The binder, an antibody Fv, covers a patch of helices and loops on a DUF6922 domain-containing protein from Bacteroidota. Tryptophans lie here among lysine, arginine and glutamate side chains.

Target sequence: MYFGDYKNFPDVTLNPKLLWEFNLSDFDYSEMRDVVVQRVIERGWPKDWYFILNKYGVEGVKLAIKNLAYLNDKDMIFVSHQFNIPITSMKCYEKKQSVNHTGTPKHFNE

Starting antibody: VH: QVQLQESGPGLVKPSQTLSLTCSFSGFSLTTGADDLGWIRQPSGKGLEWLAYINGLGSTLYNPSLKSRLTISKDTSKNQVSLKITSVTAADTAVYFCARDTREGLDYWGQGTLVTVSS VL: DIQMTQSTSSLSASVGDRVTITCRASQRIDGNLAWYQQKPGKAVKLLIYYAGNLQSGVPSRFSGSGSGTDYTLTISSLQQEDFATYFCQQDYSKYATFGQGTKLEIK

A model of the two together, with the target as the first chain:
Amino acid sequence: MYFGDYKNFPDVTLNPKLLWEFNLSDFDYSEMRDVVVQRVIERGWPKDWYFILNKYGVEGVKLAIKNLAYLNDKDMIFVSHQFNIPITSMKCYEKKQSVNHTGTPKHFNE
Amino acid sequence: QVQLQESGPGLVKPSQTLSLTCSFSGFSLTTGADDLGWIRQPSGKGLEWLAYINGLGSTLYNPSLKSRLTISKDTSKNQVSLKITSVTAADTAVYFCARDTREGLDYWGQGTLVTVSS
Amino acid sequence: DIQMTQSTSSLSASVGDRVTITCRASQRIDGNLAWYQQKPGKAVKLLIYYAGNLQSGVPSRFSGSGSGTDYTLTISSLQQEDFATYFCQQDYSKYATFGQGTKLEIK
Repeated sequence: MYFGDYKNFPDVTLNPKLLWEFNLSDFDYSEMRDVVVQRVIERGWPKDWYFILNKYGVEGVKLAIKNLAYLNDKDMIFVSHQFNIPITSMKCYEKKQSVNHTGTPKHFNE
Repeated sequence: QVQLQESGPGLVKPSQTLSLTCSFSGFSLTTGADDLGWIRQPSGKGLEWLAYINGLGSTLYNPSLKSRLTISKDTSKNQVSLKITSVTAADTAVYFCARDTREGLDYWGQGTLVTVSS
Repeated sequence: DIQMTQSTSSLSASVGDRVTITCRASQRIDGNLAWYQQKPGKAVKLLIYYAGNLQSGVPSRFSGSGSGTDYTLTISSLQQEDFATYFCQQDYSKYATFGQGTKLEIK
């Protein structure tokens, strides 16, 4: 796993730009886990990955990844491989396949 | 093939509202992952960031200009607009739109010149 | 606000020279710095992101380095098409700010 040495860097901080639309003074990192993890996947650098791995643990990050409604194909493949998550178990994969395979307006089973 | 193109009035009288439109293609502005921003450059001068908007409709403004700026998007037309109220000669500049990603402002429009003249 | 300073406003060099342009941030920005090239009549072009990463399609003669507050853009062998103005930009805070620019003139 990339960033597997994250326990050596327990005091890193998240790049504040990743969450620019939120008021960080009252931001709940526990309730907003999935948002934070998604932003690190999409816009983060190695320090930001260390932050979420220390904050949420590997299993917390994996749970967040499975719950995301959208990731681009590159990011989806990367996190599936790095965290050993079956791509078919990710909601973002299911939603993308539902649109592509039906050829109809968005499927509403979520 | 990401493309961005600015359009604007060319000439605006002082005290009026300047309206600019950025038309884009080759990407979607539908999530919080990508932002679209406005940057301006007065003749012979540096670059000044004005505003961002993301795909979720969240906005951010340069604090020195905040009270005069409004950024908005029309997702159905792949357009982002900027309005600047109460313009003066100091607002004369080339106005650019650009996409902001993890890799920075990776694609820019060619810019549109706006002159504020009485 | 994070202020970005490019102390040199204009720089002259010859084709084939090694050129270095500097940029200083008013506080630490953790490598969150980009370099842009602007030529008259052309769209601004991203060259370098996150201090040292070369944007796709940018010639390998361009490189970036630095950490903390001090950053550099280097052109290892200057070409005629490198006449331009170069801007740094911090990508750390939510309020983007640019350096004043360094105009590179070939003699």

Nothing here is measured: structures and outcomes alike are computed predictions. Numbering is sequential along each chain, and each trial starts from the best design so far, the current lead.

## Trial 1: CDR-L3

If we make light-chain D91->A and S93->E, do we lose affinity? No, predicted affinity stays about the same, and the current lead is kept.

Light-chain D91 forms a salt bridge with target K17, whereas alanine offers a backbone hydrogen bond. Heavy-chain D100 also loses its bridge to that lysine, which light-chain residue 93 only grazes before and after. The contacts do not explain why these losses cost so little.

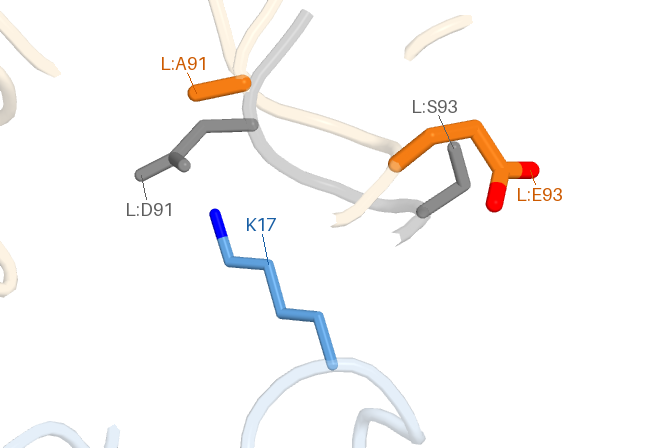
Light-chain D91->A and S93->E beside target K17, with old side chains gray, new ones orange and target residues blue. In every panel, a dashed line is a polar contact in that particular model; only those that persist from model to model count as bonds in the text.

## Trial 2: CDR-H2 and CDR-L3

Do heavy-chain L60->F and light-chain Y92->H reduce affinity? Yes, predicted affinity drops sharply.

The leucine rests against target W20 and the tyrosine against target P16. The variant cannot be placed reliably. Phenylalanine may crowd the tryptophan, or histidine may cover the proline poorly.

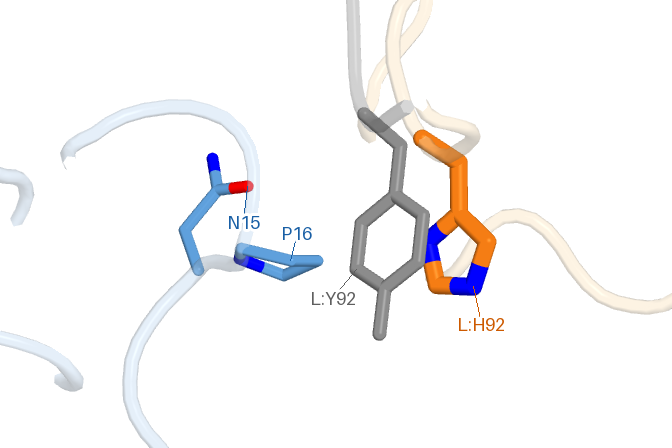
Light-chain Y92->H, overlaid on the earlier pose, near target N15 and P16.

## Trial 3: CDR-H3

Does the variant with heavy-chain D100->G and T101->Y bind more tightly than the current lead? No, it is predicted to bind far less tightly.

Heavy-chain D100 pairs with target K17 and R43, while the threonine only brushes that arginine. No dependable complex emerges. Losing the acid is a plausible cause, though the bulky tyrosine may contribute.

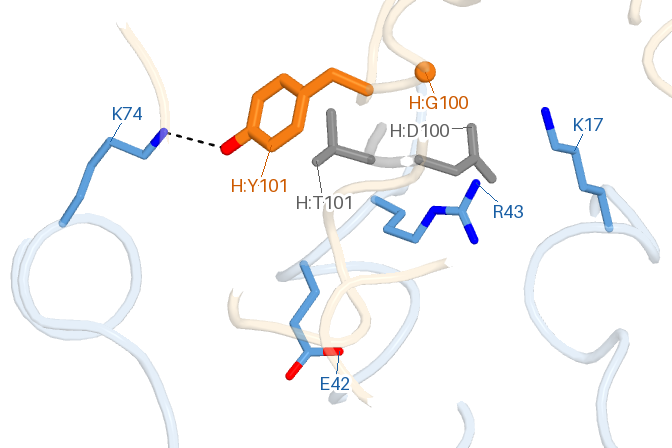
Heavy-chain D100->G and T101->Y with target K17, E42, R43 and K74.

## Trial 4: CDR-H2 and CDR-L1

Are heavy-chain N54->S and light-chain G31->K likely to hurt the interaction? Yes, they are predicted to hurt it badly.

The asparagine lies against target W20, and the glycine has no steady contact. The variant's placement is uncertain, but serine may cover less of the tryptophan, and lysine may repel target K47.

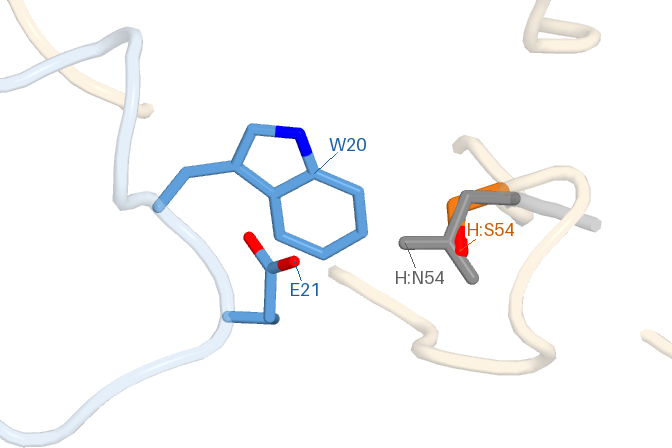
Heavy-chain N54->S, overlaid on the earlier pose, near target W20 and E21.

## Trial 5: CDR-H3

Is binding enhanced by heavy-chain T101->G and L105->F? Yes, predicted binding is enhanced, and this variant becomes the current lead.

Heavy-chain residue 101 still only skims target R43, and heavy-chain 105 has no steady contact either way. Elsewhere, heavy-chain Y52 now hydrogen-bonds to target K17 and leans on target W20. Heavy-chain R102 gains a hydrogen bond to the backbone of target I41 and no longer sits close to the positive target K74. Together, the mutations may help the loops settle.

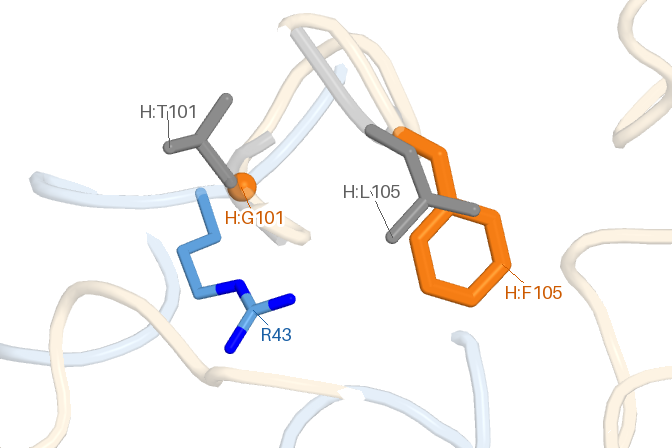
Heavy-chain T101->G and L105->F with target R43.

## Trial 6: CDR-H3

If we make heavy-chain R102->D, do we lose affinity? Yes, predicted affinity falls steeply.

The arginine hydrogen-bonds to the backbone of target I41 and E42, lies along target R43 and W45, and forms a salt bridge with target D75. The variant has no trustworthy binding mode. Aspartate is probably too short for these contacts, and its charge opposes pairing with another acid.

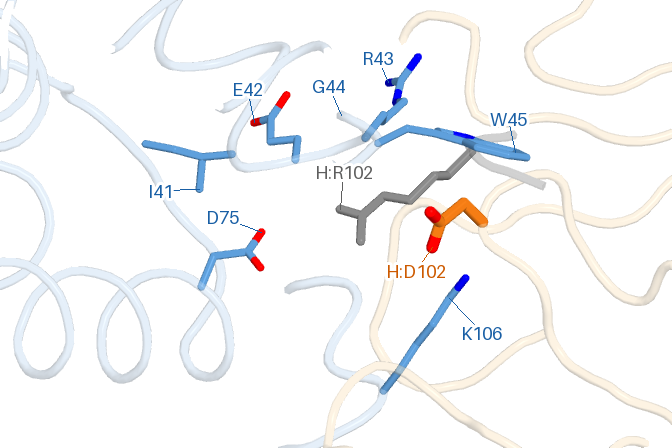
Heavy-chain R102->D among target I41, E42, R43, W45 and D75.

## Trial 7: CDR-L1 and CDR-L2

Do light-chain D30->N and Y50->L reduce affinity? Yes, computed affinity decreases greatly.

The aspartate pairs with target K47, and the tyrosine rests on target W45. The new contacts cannot be assigned, but asparagine lacks the charge and leucine the flat ring, so either loss could matter.

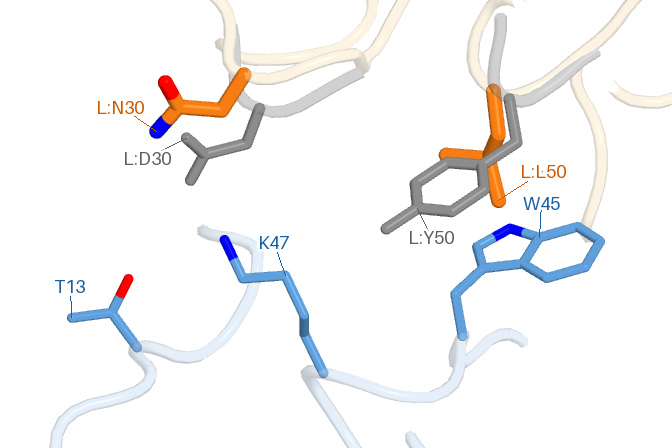
Light-chain D30->N and Y50->L, overlaid on the earlier pose, near target T13, W45 and K47.

## Trial 8: CDR-H3 and CDR-L3

Does the variant with heavy-chain R102->L and light-chain Y92->W bind more tightly than the current lead? No, modelled binding is much weaker.

The variant finds no convincing position. Leucine cannot reproduce the arginine's side-chain hydrogen bonds or its bridge to target D75. Tryptophan may also fit poorly where the tyrosine meets target P16 and bonds backbone to backbone with target K17.

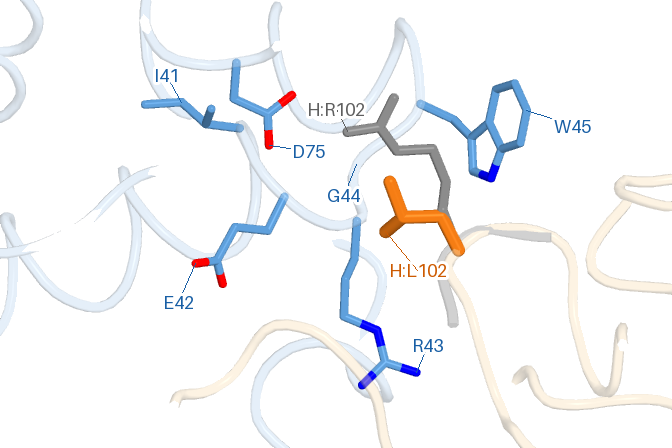
Heavy-chain R102->L, overlaid on the earlier pose, near target I41, E42, R43, W45 and D75.

## Trial 9: CDR-H2 and CDR-L2

Should we expect heavy-chain Y52->W and light-chain Y50->F to hurt the interaction? Yes, the predicted damage is large.

Heavy-chain Y52 hydrogen-bonds to target K17 and touches target W20, while light-chain Y50 meets target W45. Both mutations remove a hydroxyl, and tryptophan adds bulk. With both made together and no reliable structure, their effects cannot be separated.

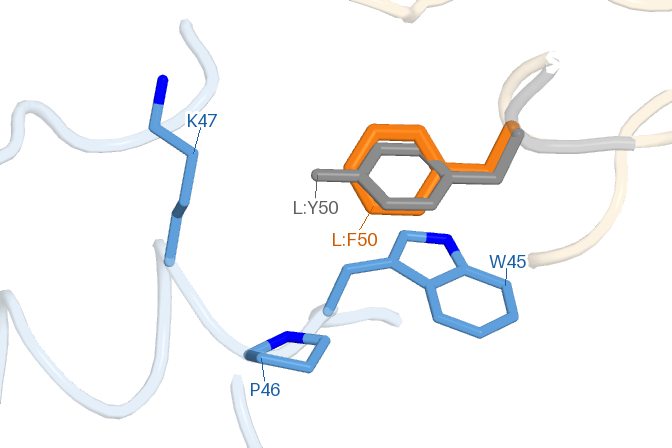
Light-chain Y50->F, overlaid on the earlier pose, near target W45, P46 and K47.

## Trial 10: CDR-L2

Is binding enhanced by light-chain Y50->I alone? No, predicted binding is greatly diminished.

This trial isolates the tyrosine lying against target W45, and without it the complex becomes uncertain. Branched isoleucine probably cannot match its broad, flat surface. Whether the hydroxyl also matters remains open, since phenylalanine appears only alongside another mutation.

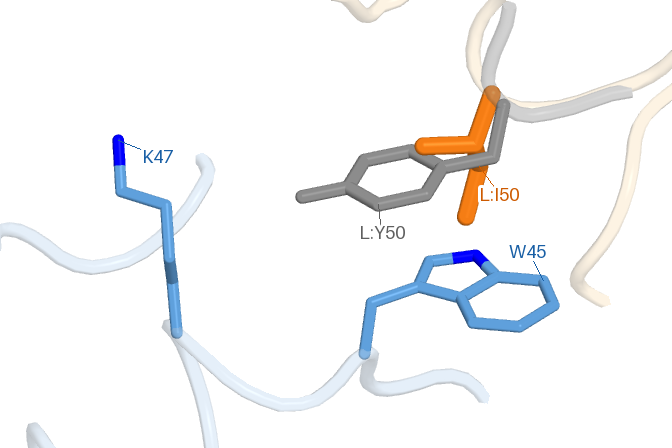
Light-chain Y50->I, overlaid on the earlier pose, near target W45 and K47.

## Trial 11: CDR-H1

If we make heavy-chain D34->E, do we lose affinity? No, we gain predicted affinity, and the mutation joins the current lead.

Either acid makes only glancing contact with target R43. That arginine, however, gains a hydrogen bond to the backbone of heavy-chain G32 and loses one to the backbone of heavy-chain D100. The longer side chain may shift the loop, but the contacts give no clear explanation.

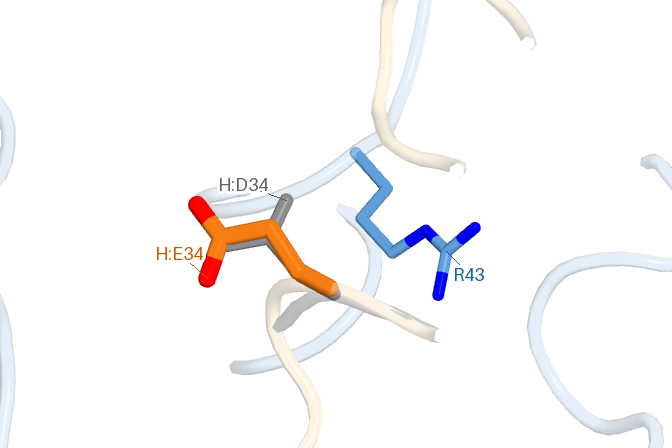
Heavy-chain D34->E beside target R43.

## Trial 12: CDR-H1

Do heavy-chain A33->W and D35->Y reduce affinity? Yes, predicted affinity decreases sharply.

The alanine sits against target E42. The aspartate hydrogen-bonds to target W20 and forms a salt bridge with target R43. The variant cannot be positioned with confidence, perhaps because the large rings crowd this area or because the negative charge is gone.

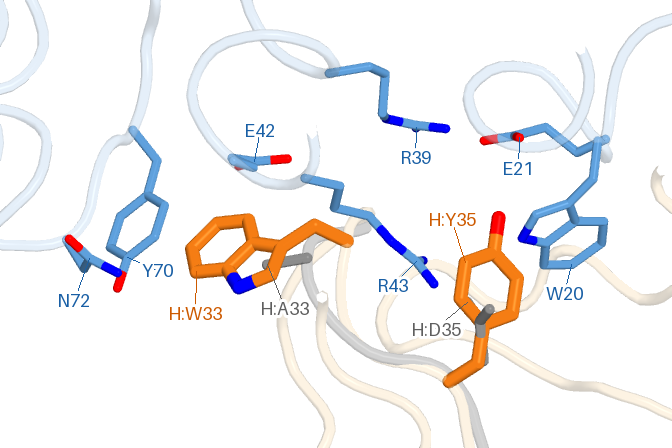
Heavy-chain A33->W and D35->Y, overlaid on the earlier pose, near target W20, E42, R43 and Y70.

## Trial 13: CDR-H1 and CDR-L3

Does the variant with heavy-chain A33->D and light-chain S93->D bind more tightly than the current lead? No, it is predicted to bind far less tightly.

Heavy-chain residue 33 still touches target E42, but now sets acid against acid, and heavy-chain G32 loses its backbone hydrogen bond to target R43. Light-chain residue 93 still hardly reaches target K17. Repulsion is the likelier cause, though neither mutation is tested alone.

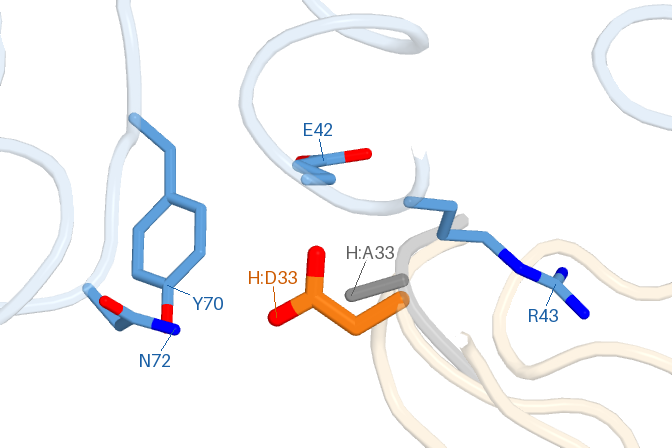
Heavy-chain A33->D with target E42, R43, Y70 and N72.

## Trial 14: CDR-H1 and CDR-L1

Are heavy-chain E34->Q and light-chain G31->E likely to hurt the interaction? No, they are predicted to help, and both enter the current lead.

Where glycine has no steady contact, light-chain E31 forms a salt bridge with target K47, alongside light-chain D30. The glutamine grazes target R43, as its predecessor does, and also target E110. The added charge pair plausibly explains the gain, but the glutamine may share the credit.

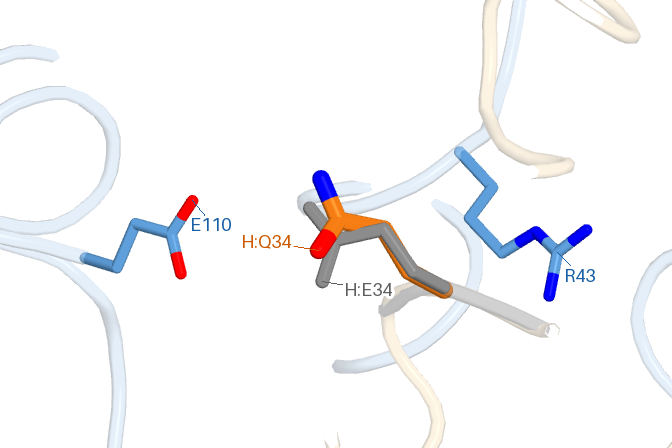
Heavy-chain E34->Q with target R43 and E110.

## Trial 15: CDR-L1 and CDR-L3

Is binding enhanced by light-chain N32->Q and K94->Y? No, computed binding is much diminished.

Glutamine keeps the asparagine's hydrogen bond to target N15. Tyrosine keeps the lysine's contact with target W20 and adds target P16 and K17. However, heavy-chain Y52 loses its hold on target K17, and light-chain D30 no longer nestles against target K47. The larger side chains may be displacing useful neighbours.

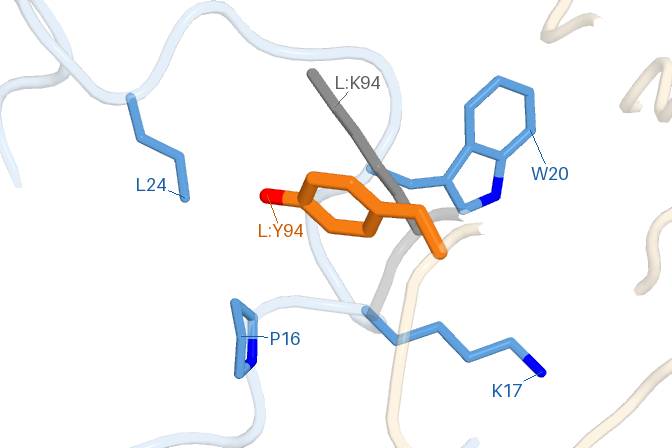
Light-chain K94->Y with target P16, K17, W20 and L24.

## What this target wants

The best design comes from trial 14. It carries heavy-chain D34->Q, T101->G and L105->F with light-chain G31->E, and its predicted binding is far better than the starting antibody's.

Final antibody: VH: QVQLQESGPGLVKPSQTLSLTCSFSGFSLTTGAQDLGWIRQPSGKGLEWLAYINGLGSTLYNPSLKSRLTISKDTSKNQVSLKITSVTAADTAVYFCARDGREGFDYWGQGTLVTVSS VL: DIQMTQSTSSLSASVGDRVTITCRASQRIDENLAWYQQKPGKAVKLLIYYAGNLQSGVPSRFSGSGSGTDYTLTISSLQQEDFATYFCQQDYSKYATFGQGTKLEIK

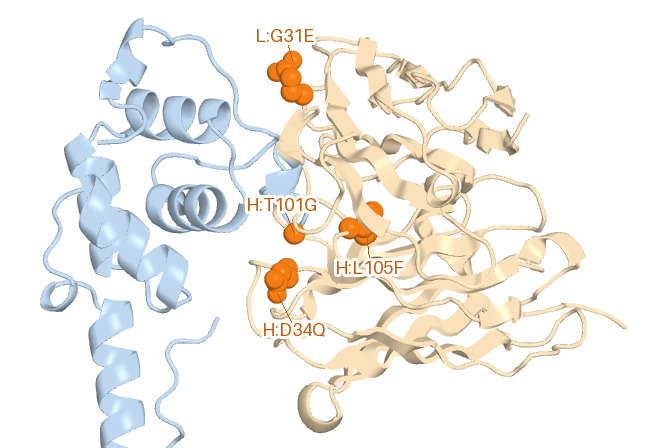
The final complex, with the target pale blue, the binder pale orange and side chains that differ from the start as orange spheres.

The predictions most clearly favor arginine at heavy-chain 102, reaching the target's backbone and D75, and tyrosine at light-chain 50, against target W45.

On the less direct evidence of paired mutations, they favor acids facing the target's positive residues: heavy-chain D35 and D100 at target R43, the latter also at target K17, and light-chain D30 and E31 at target K47. They also favor keeping heavy-chain Y52, N54 and L60 around target W20 and light-chain Y92 on target P16, with a small, neutral heavy-chain residue 33. Glycine at heavy-chain 101 with phenylalanine at 105 appears to help indirectly.

They disfavor an acid beside target E42, a lysine near target K47, and extra bulk where the antibody already meets target K17, W20 or E42.